# Substitutions in a minibinder against a STAS domain-containing protein

The target was a STAS domain-containing protein.

Target sequence: MERIPILRMGDFLLVTIQVDMHDRLAMTLQDDLTTRISKTGATGVLIDISALEIVDSFIGRMISNISAMSRVLDAQTVIVGMQPAVAITLVELGLTLPGVKTALDVEKGMQMLRVIGGGSVVPPESDGDDDRQEY

Starting binder sequence: MSFEEFARFFKEVYEELKKEGFTEEEFKKYLKYPEFESIVAKLIAEGEDPEAYKEYKKEALQFFREAKAENQ

Backbone model:
Amino acid sequence: MERIPILRMGDFLLVTIQVDMHDRLAMTLQDDLTTRISKTGATGVLIDISALEIVDSFIGRMISNISAMSRVLDAQTVIVGMQPAVAITLVELGLTLPGVKTALDVEKGMQMLRVIGGGSVVPPESDGDDDRQEY
Amino acid sequence: MSFEEFARFFKEVYEELKKEGFTEEEFKKYLKYPEFESIVAKLIAEGEDPEAYKEYKKEALQFFREAKAENQ
Repeated sequence: MERIPILRMGDFLLVTIQVDMHDRLAMTLQDDLTTRISKTGATGVLIDISALEIVDSFIGRMISNISAMSRVLDAQTVIVGMQPAVAITLVELGLTLPGVKTALDVEKGMQMLRVIGGGSVVPPESDGDDDRQEY
Repeated sequence: MSFEEFARFFKEVYEELKKEGFTEEEFKKYLKYPEFESIVAKLIAEGEDPEAYKEYKKEALQFFREAKAENQ
């Protein structure tokens, strides 16, 4: 069975959306992501769409479903690598993607997720007891 | 930048252009011009900065106005 790989990058998961996505592959990806977030406690999902030069309503709906599912599981979603023509098409499709961030590439997306996730449910071992930062 | 803020940018640009007599067909046509893609790339990269957001909105409006003038 073909599957989209889900890469673990610390507390985050990375998936790359491919040009040849079809219903079965997309549904499998959504199920796999749900399982991986639940099992690993991932706090962020990076969706890399840099391979997409053209998008349609199917891809748009898939991105929306993934982001909504991730938010229910308390994982923040960042879309990375969005080509300008793709960005315009996603807006034309009427997607709002509540709570989803955009970043230029994976490194910027991970940086954004560290900032967002750092303020949430992080066990405060030494940092909670001894805050010596002067800022 | 949030995707919601990204989508709002285009709605704001379109609503302003609509007041100037732009049709939805013209907006969709000029959106696809290569010159506009550079504005979108800058917005994705820097649009979190409120001053950059304002600057890129001005650039987008100017682009659409010039594109329409060239098609008269």

All structures, and all judgments of whether binding rose, fell or held, were computed rather than measured.

## Step 1: E4K

Glu4, in helix 1 of the starting binder, only grazed target Thr96. What E4K did to predicted binding was leave it about the same, so the starting design remained the template for further substitutions. Lys4 grazed the same threonine, suggesting that charge mattered little at this edge.

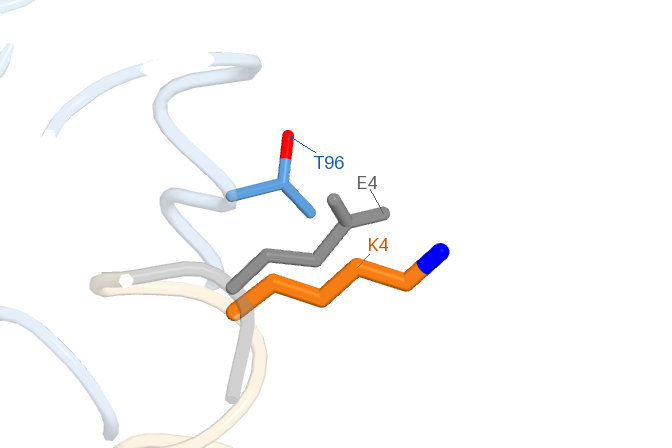
E4K near target Thr96, with the old side chain gray, the new one orange and target residues blue. Throughout, dashed lines are the polar contacts of just the one model drawn; a bond that most other predictions lack is treated as absent in the text.

## Step 2: S2V, F6H and V40M

Binder Ser2 brushed target Val100 and Lys101, Phe6 lay against target Met82 and Ala87, and Val40 met target Pro84. Together, the substitutions seemed to diminish predicted affinity, and the template stood. The variant could not be placed reliably on the target. A polar histidine may have suited the nonpolar patch poorly, but its effect was not isolated.

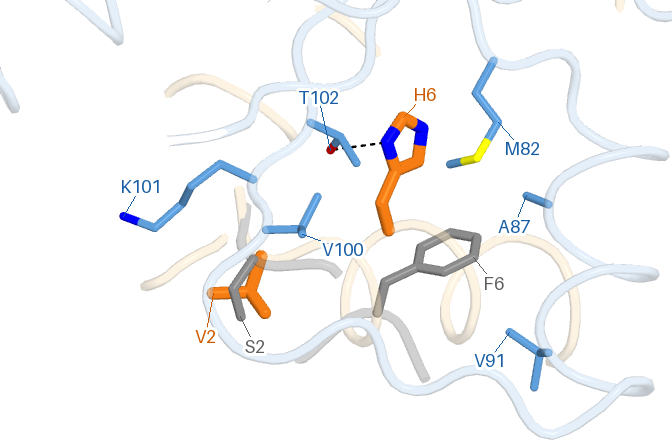
F6H and S2V near target Met82, Ala87, Val100 and Lys101.

## Step 3: F6W, L31Y and F36A

Binder Phe6 touched target Met82 and Ala87, Leu31 in helix 2 touched target Ile88, and Phe36 in helix 3 had no lasting target contact. After these substitutions, predicted affinity was lower, and they were discarded. The binding geometry became uncertain. Either crowding by the larger rings or a cavity left by alanine could have been responsible.

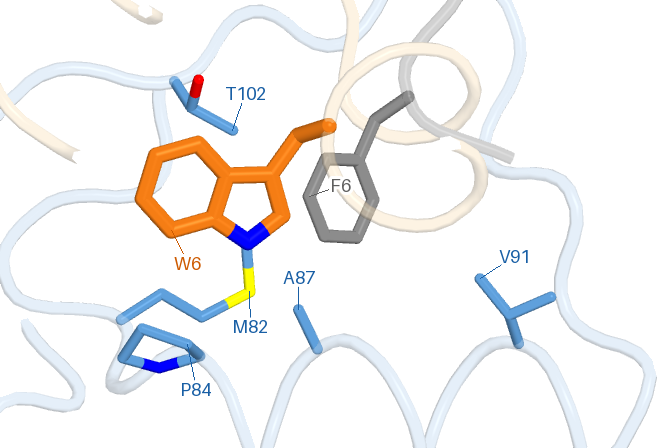
F6W near target Met82, Ala87 and Val91.

## Step 4: F3Y

Binder Phe3, in helix 1, nestled among target Met82, Leu90, Leu97 and Thr102, and made a backbone hydrogen bond with target Val100. The predicted change in binding for F3Y was negligible, and phenylalanine stayed. Tyr3 traded packing on target Thr102 for Thr96 and added a hydrogen bond to the backbone of target Leu95. That bond may only have repaid the cost of taking a hydroxyl out of water.

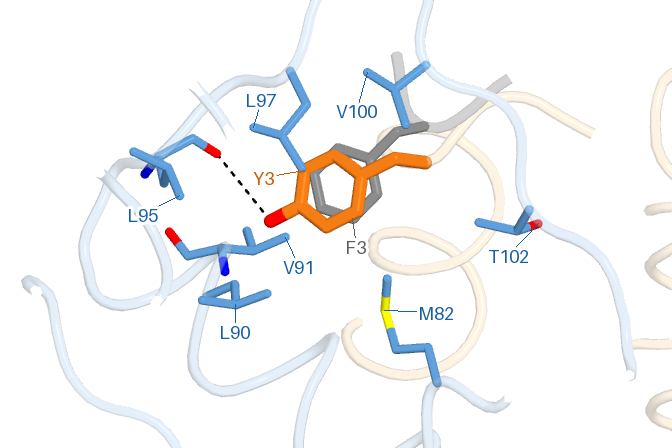
F3Y among target Met82, Leu90, Leu95 and Leu97.

## Step 5: F3K

The same binder phenylalanine, in its largely nonpolar pocket, was next replaced with lysine. What F3K did to modelled binding was weaken it, so the template was retained. No dependable complex emerged. Lysine probably failed to reproduce the ring's broad packing while bringing a charge into hydrophobic surroundings.

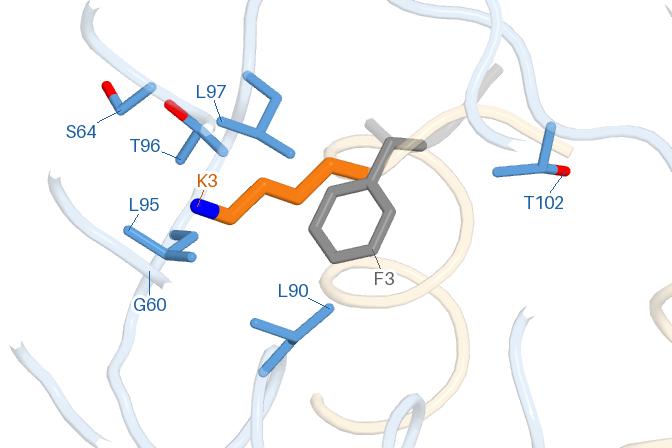
F3K, overlaid on the earlier design's pose, near target Leu90, Leu95, Leu97 and Thr102.

## Step 6: E48A

Binder Glu48, in a loop, had no persistent target contact. E48A seemed to leave predicted affinity intact and was not adopted. Ala48 likewise had no steady partner, and a new contact between binder Phe3 and target Val91 brought no evident benefit. At this stage, the glutamate apparently contributed little.

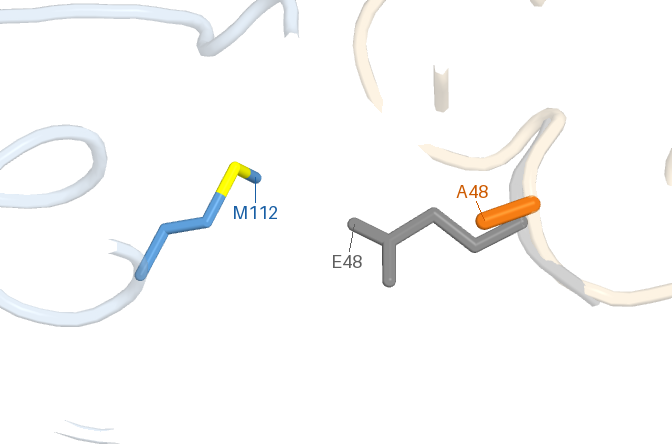
E48A with target Met112.

## Step 7: M1S, F3I and E4L

Binder Met1 hydrogen-bonded through its backbone to target Thr102, Phe3 occupied the pocket, and Glu4 skimmed target Thr96. After the substitutions, computed affinity was lower, and the template was unchanged. The variant's position on the target was unresolved. Loss of the aromatic ring was a plausible cause, although the other changes could have contributed.

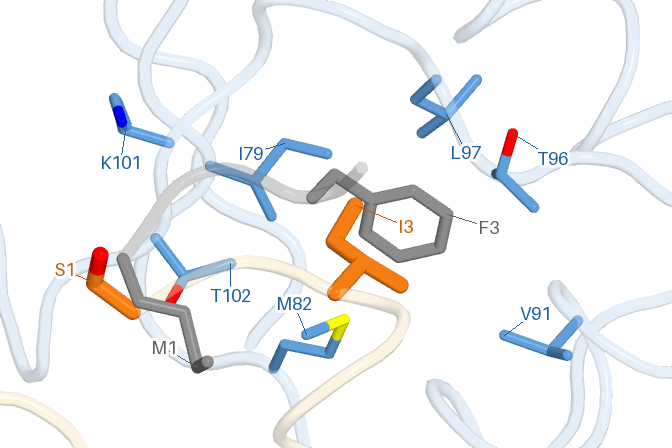
F3I and M1S near target Met82, Leu97, Lys101 and Thr102.

## Step 8: S2K, F3N and F6V

Binder Ser2 lightly touched target Val100 and Lys101, while Phe3 and Phe6 both pressed on target Met82 and nearby residues. The predicted change in binding was a decrease, and the set was dropped. Again, no trustworthy arrangement was found. Removing both rings probably stripped away hydrophobic packing, though the new lysine might also have repelled target Lys101.

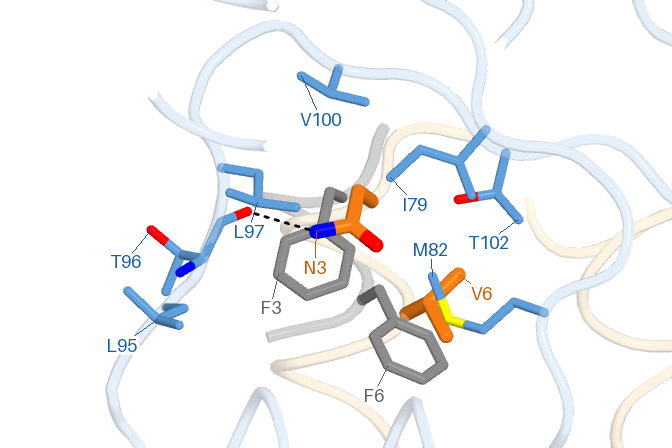
F3N and F6V near target Met82, Leu97 and Thr102.

## Step 9: L31I

Binder Leu31, in helix 2, rested on target Ile88. What L31I did to predicted binding was strengthen it, and this variant became the template. Ile31 kept that contact and also packed against target Glu92. Since leucine and isoleucine are equal in size, the gain probably came from shape, with the relocated branch fitting the target helix better.

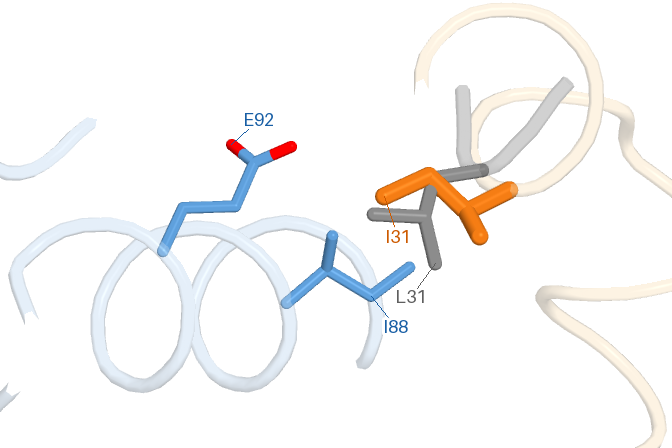
L31I beside target Ile88 and Glu92.

## Step 10: E37G

Binder Glu37, in helix 3, lay against target Pro84. E37G seemed to diminish predicted affinity and was not carried forward. The modelled placement was unreliable. Glycine offers no side chain for packing and tends to destabilize helices, either of which could have explained the loss.

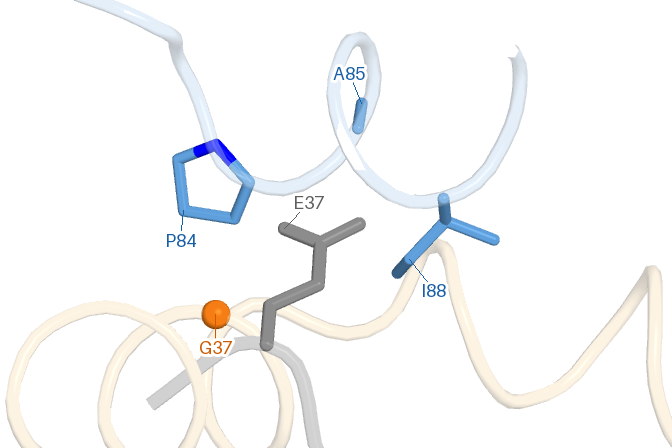
E37G near target Pro84, Ala85 and Ile88.

## Step 11: V40F

In the template, binder Val40 in helix 3 touched target Pro84 and Ile88. After V40F, predicted affinity was much higher, and the variant became the new template. Phe40 gave up target Ile88 but spread across Met82, Gln83, Pro84 and Ala87, where a target loop enters a helix. The ring probably covered surface that valine was too small to reach.

Elsewhere, binder Phe3 gained packing on target Val91, binder Ile44 reached target Thr102, and binder Lys28 formed a salt bridge with target Glu92. The whole interface appeared to have seated more closely.

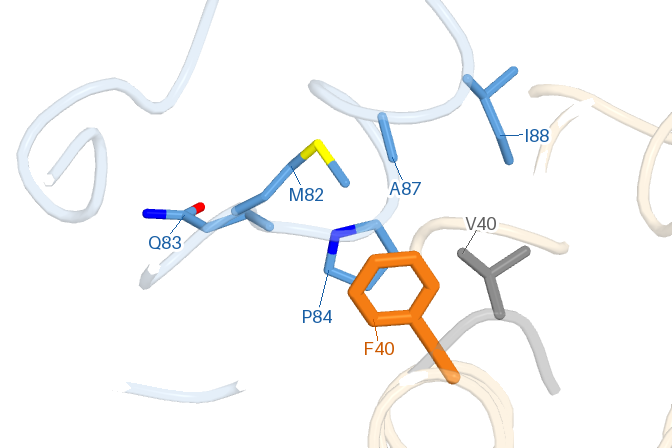
V40F with target Met82, Gln83, Pro84, Ala87 and Ile88.

## Step 12: E37K

Binder Glu37 still leaned on target Pro84. The predicted change in binding for E37K was minimal, so glutamate was kept. Lys37 made the same contact despite its opposite charge. Taken with the glycine result, this suggested that the position needed a helix-compatible side chain able to pack, with either charge acceptable.

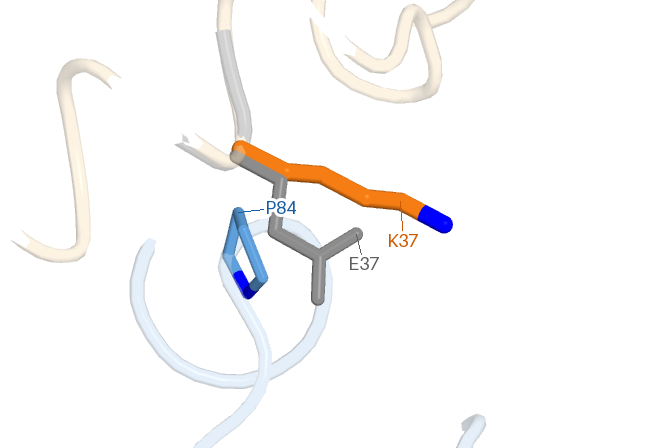
E37K beside target Pro84.

## Step 13: E4Q, A7F and F27W

Binder Glu4 skirted target Thr96, Pro98 and Gly99, Ala7 touched target Val91, and Phe27 touched target Ile88. What these substitutions did to predicted binding was weaken it greatly, and the template stood.

Gln4 packed on target Thr96 and Pro98, Phe7 on target Val91, Gly94, Leu95 and Thr96, and Trp27 on target Ile88. However, binder Phe3 lost target Val91, and the salt bridge from binder Lys28 to target Glu92 disappeared. The added bulk may have propped the interface apart, though no single substitution could be blamed.

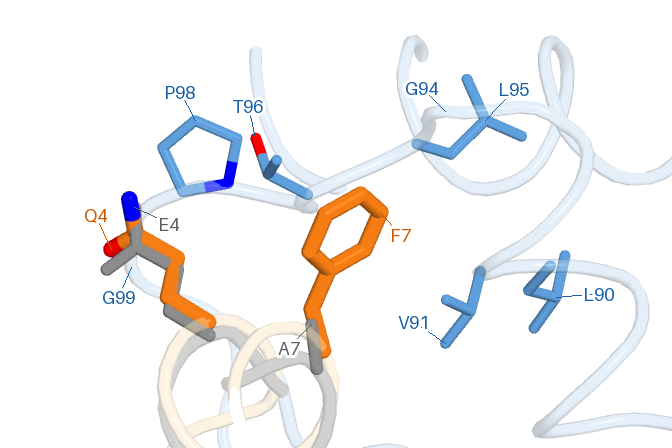
A7F and E4Q near target Val91, Gly94, Leu95, Thr96 and Pro98.

## Step 14: L43V

Binder Leu43, in helix 3, made no sustained contact with the target. L43V seemed to reduce predicted affinity, and leucine was retained. Val43 made none either, so interface contacts did not explain the result. The smaller, less helix-friendly valine may have disturbed the binder's own fold.

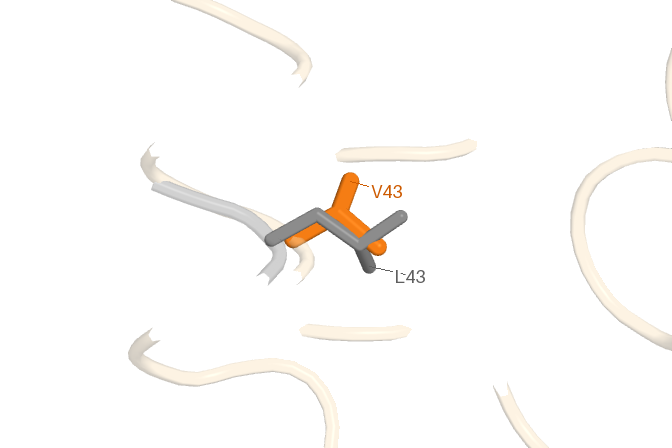
L43V, with no target residue near enough to be drawn.

## Step 15: F40H

Binder Phe40 covered target Met82, Gln83, Pro84 and Ala87. After F40H, modelled affinity was lower, and phenylalanine stayed. His40 held only target Pro84 from that patch and picked up target Leu104. The binder shifted, rearranging the contacts of its Phe3 and Phe6. A smaller, polar ring apparently could not replace a large hydrophobic one here.

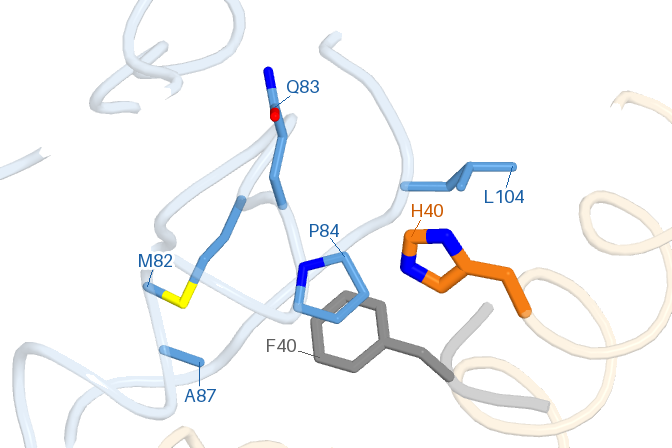
F40H with target Met82, Gln83, Pro84, Ala87 and Leu104.

## Step 16: F3W, F6L and K28H

Binder Phe3 sat in the pocket around target Leu90 and Leu97, Phe6 now touched target Ala87 and Val91, and Lys28 was paired with target Glu92. The predicted change in binding was an increase, and all three substitutions entered the template.

Trp3 lost target Thr102 but added packing on target Ala87 and Val100 and a hydrogen bond to the backbone of target Leu95. Leu6 only brushed target Met82 and Thr102, while His28 replaced the salt bridge with a hydrogen bond and packing against target Glu92. Binder Phe10 and Lys32 also reached target Ala87 and Ala85, respectively. The smaller leucine may have made room for tryptophan to fill the pocket, but the credit belonged to the combination.

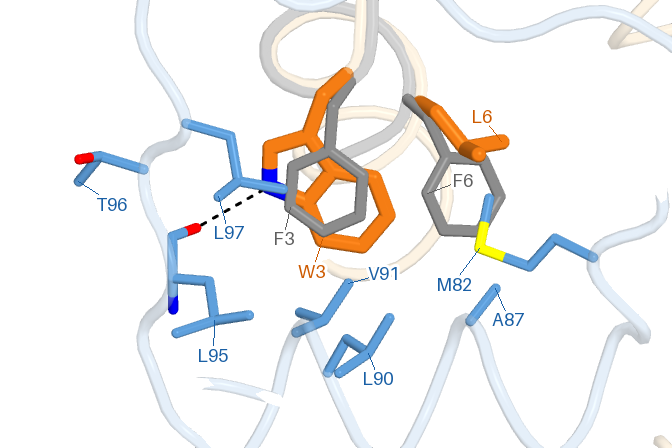
F3W and F6L among target Met82, Ala87, Leu90, Val91, Leu95 and Leu97.

## Step 17: A7G, K11Q and E48R

Binder Ala7 grazed target Val91, Lys11 packed against it, and Glu48 now formed a salt bridge with target Lys101. What these substitutions did to expected binding was weaken it, and they were set aside. Gly7 still grazed the valine, but Gln11 and Arg48 had no steady target partners, and binder Trp3 lost target Ala87. The missing ion pair, reduced packing and a more flexible helix could each have contributed.

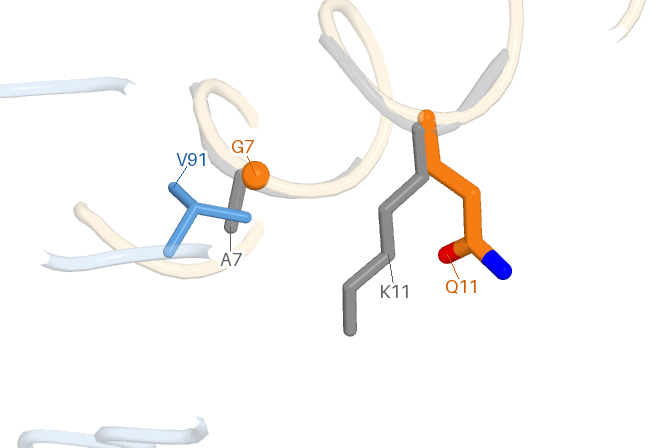
A7G and K11Q beside target Val91.

## The final design

The best design was the template from step 16, carrying F3W, F6L, K28H, L31I and V40F. Its interface was modelled with confidence, and its predicted binding was far better than that of the starting design.

Final binder sequence: MSWEELARFFKEVYEELKKEGFTEEEFHKYIKYPEFESIFAKLIAEGEDPEAYKEYKKEALQFFREAKAENQ

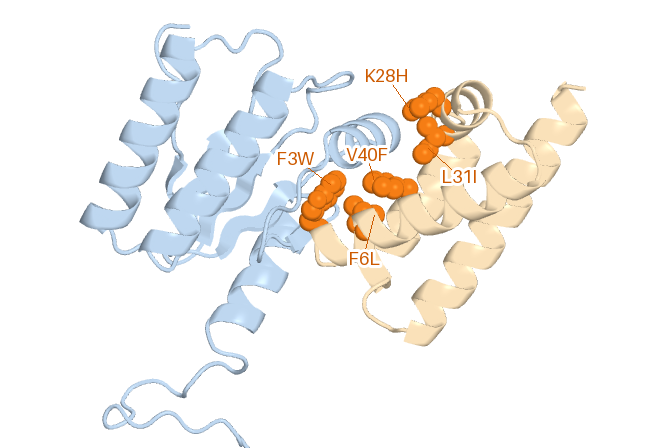
The final complex, with the target pale blue, the binder pale orange and side chains that differ from the start shown as orange spheres.

## What the predictions favored

The predictions favored two aromatic anchors on the binder. Position 3 suited a large ring in the pocket lined by target Met82, Leu90, Val91 and Leu97, with tryptophan doing best in the company of binder Leu6 and His28. Position 40 suited phenylalanine over target Gln83, Pro84 and Ala87, the largest gain from a single substitution.

Around these anchors, binder position 31 preferred isoleucine against target Ile88, and position 37 accepted a long side chain of either charge against target Pro84. The best design also kept backbone hydrogen bonds from binder Met1 and Trp3 to target Thr102 and Val100, a hydrogen-bonding partner for target Glu92 at binder position 28, and binder Glu48 opposite target Lys101, although that glutamate had been dispensable earlier.

The predictions disfavored lysine at binder position 3, glycine at 37, histidine at 40 and valine at 43. Added bulk at 7 and 27 was suspect, but was tested only in combination.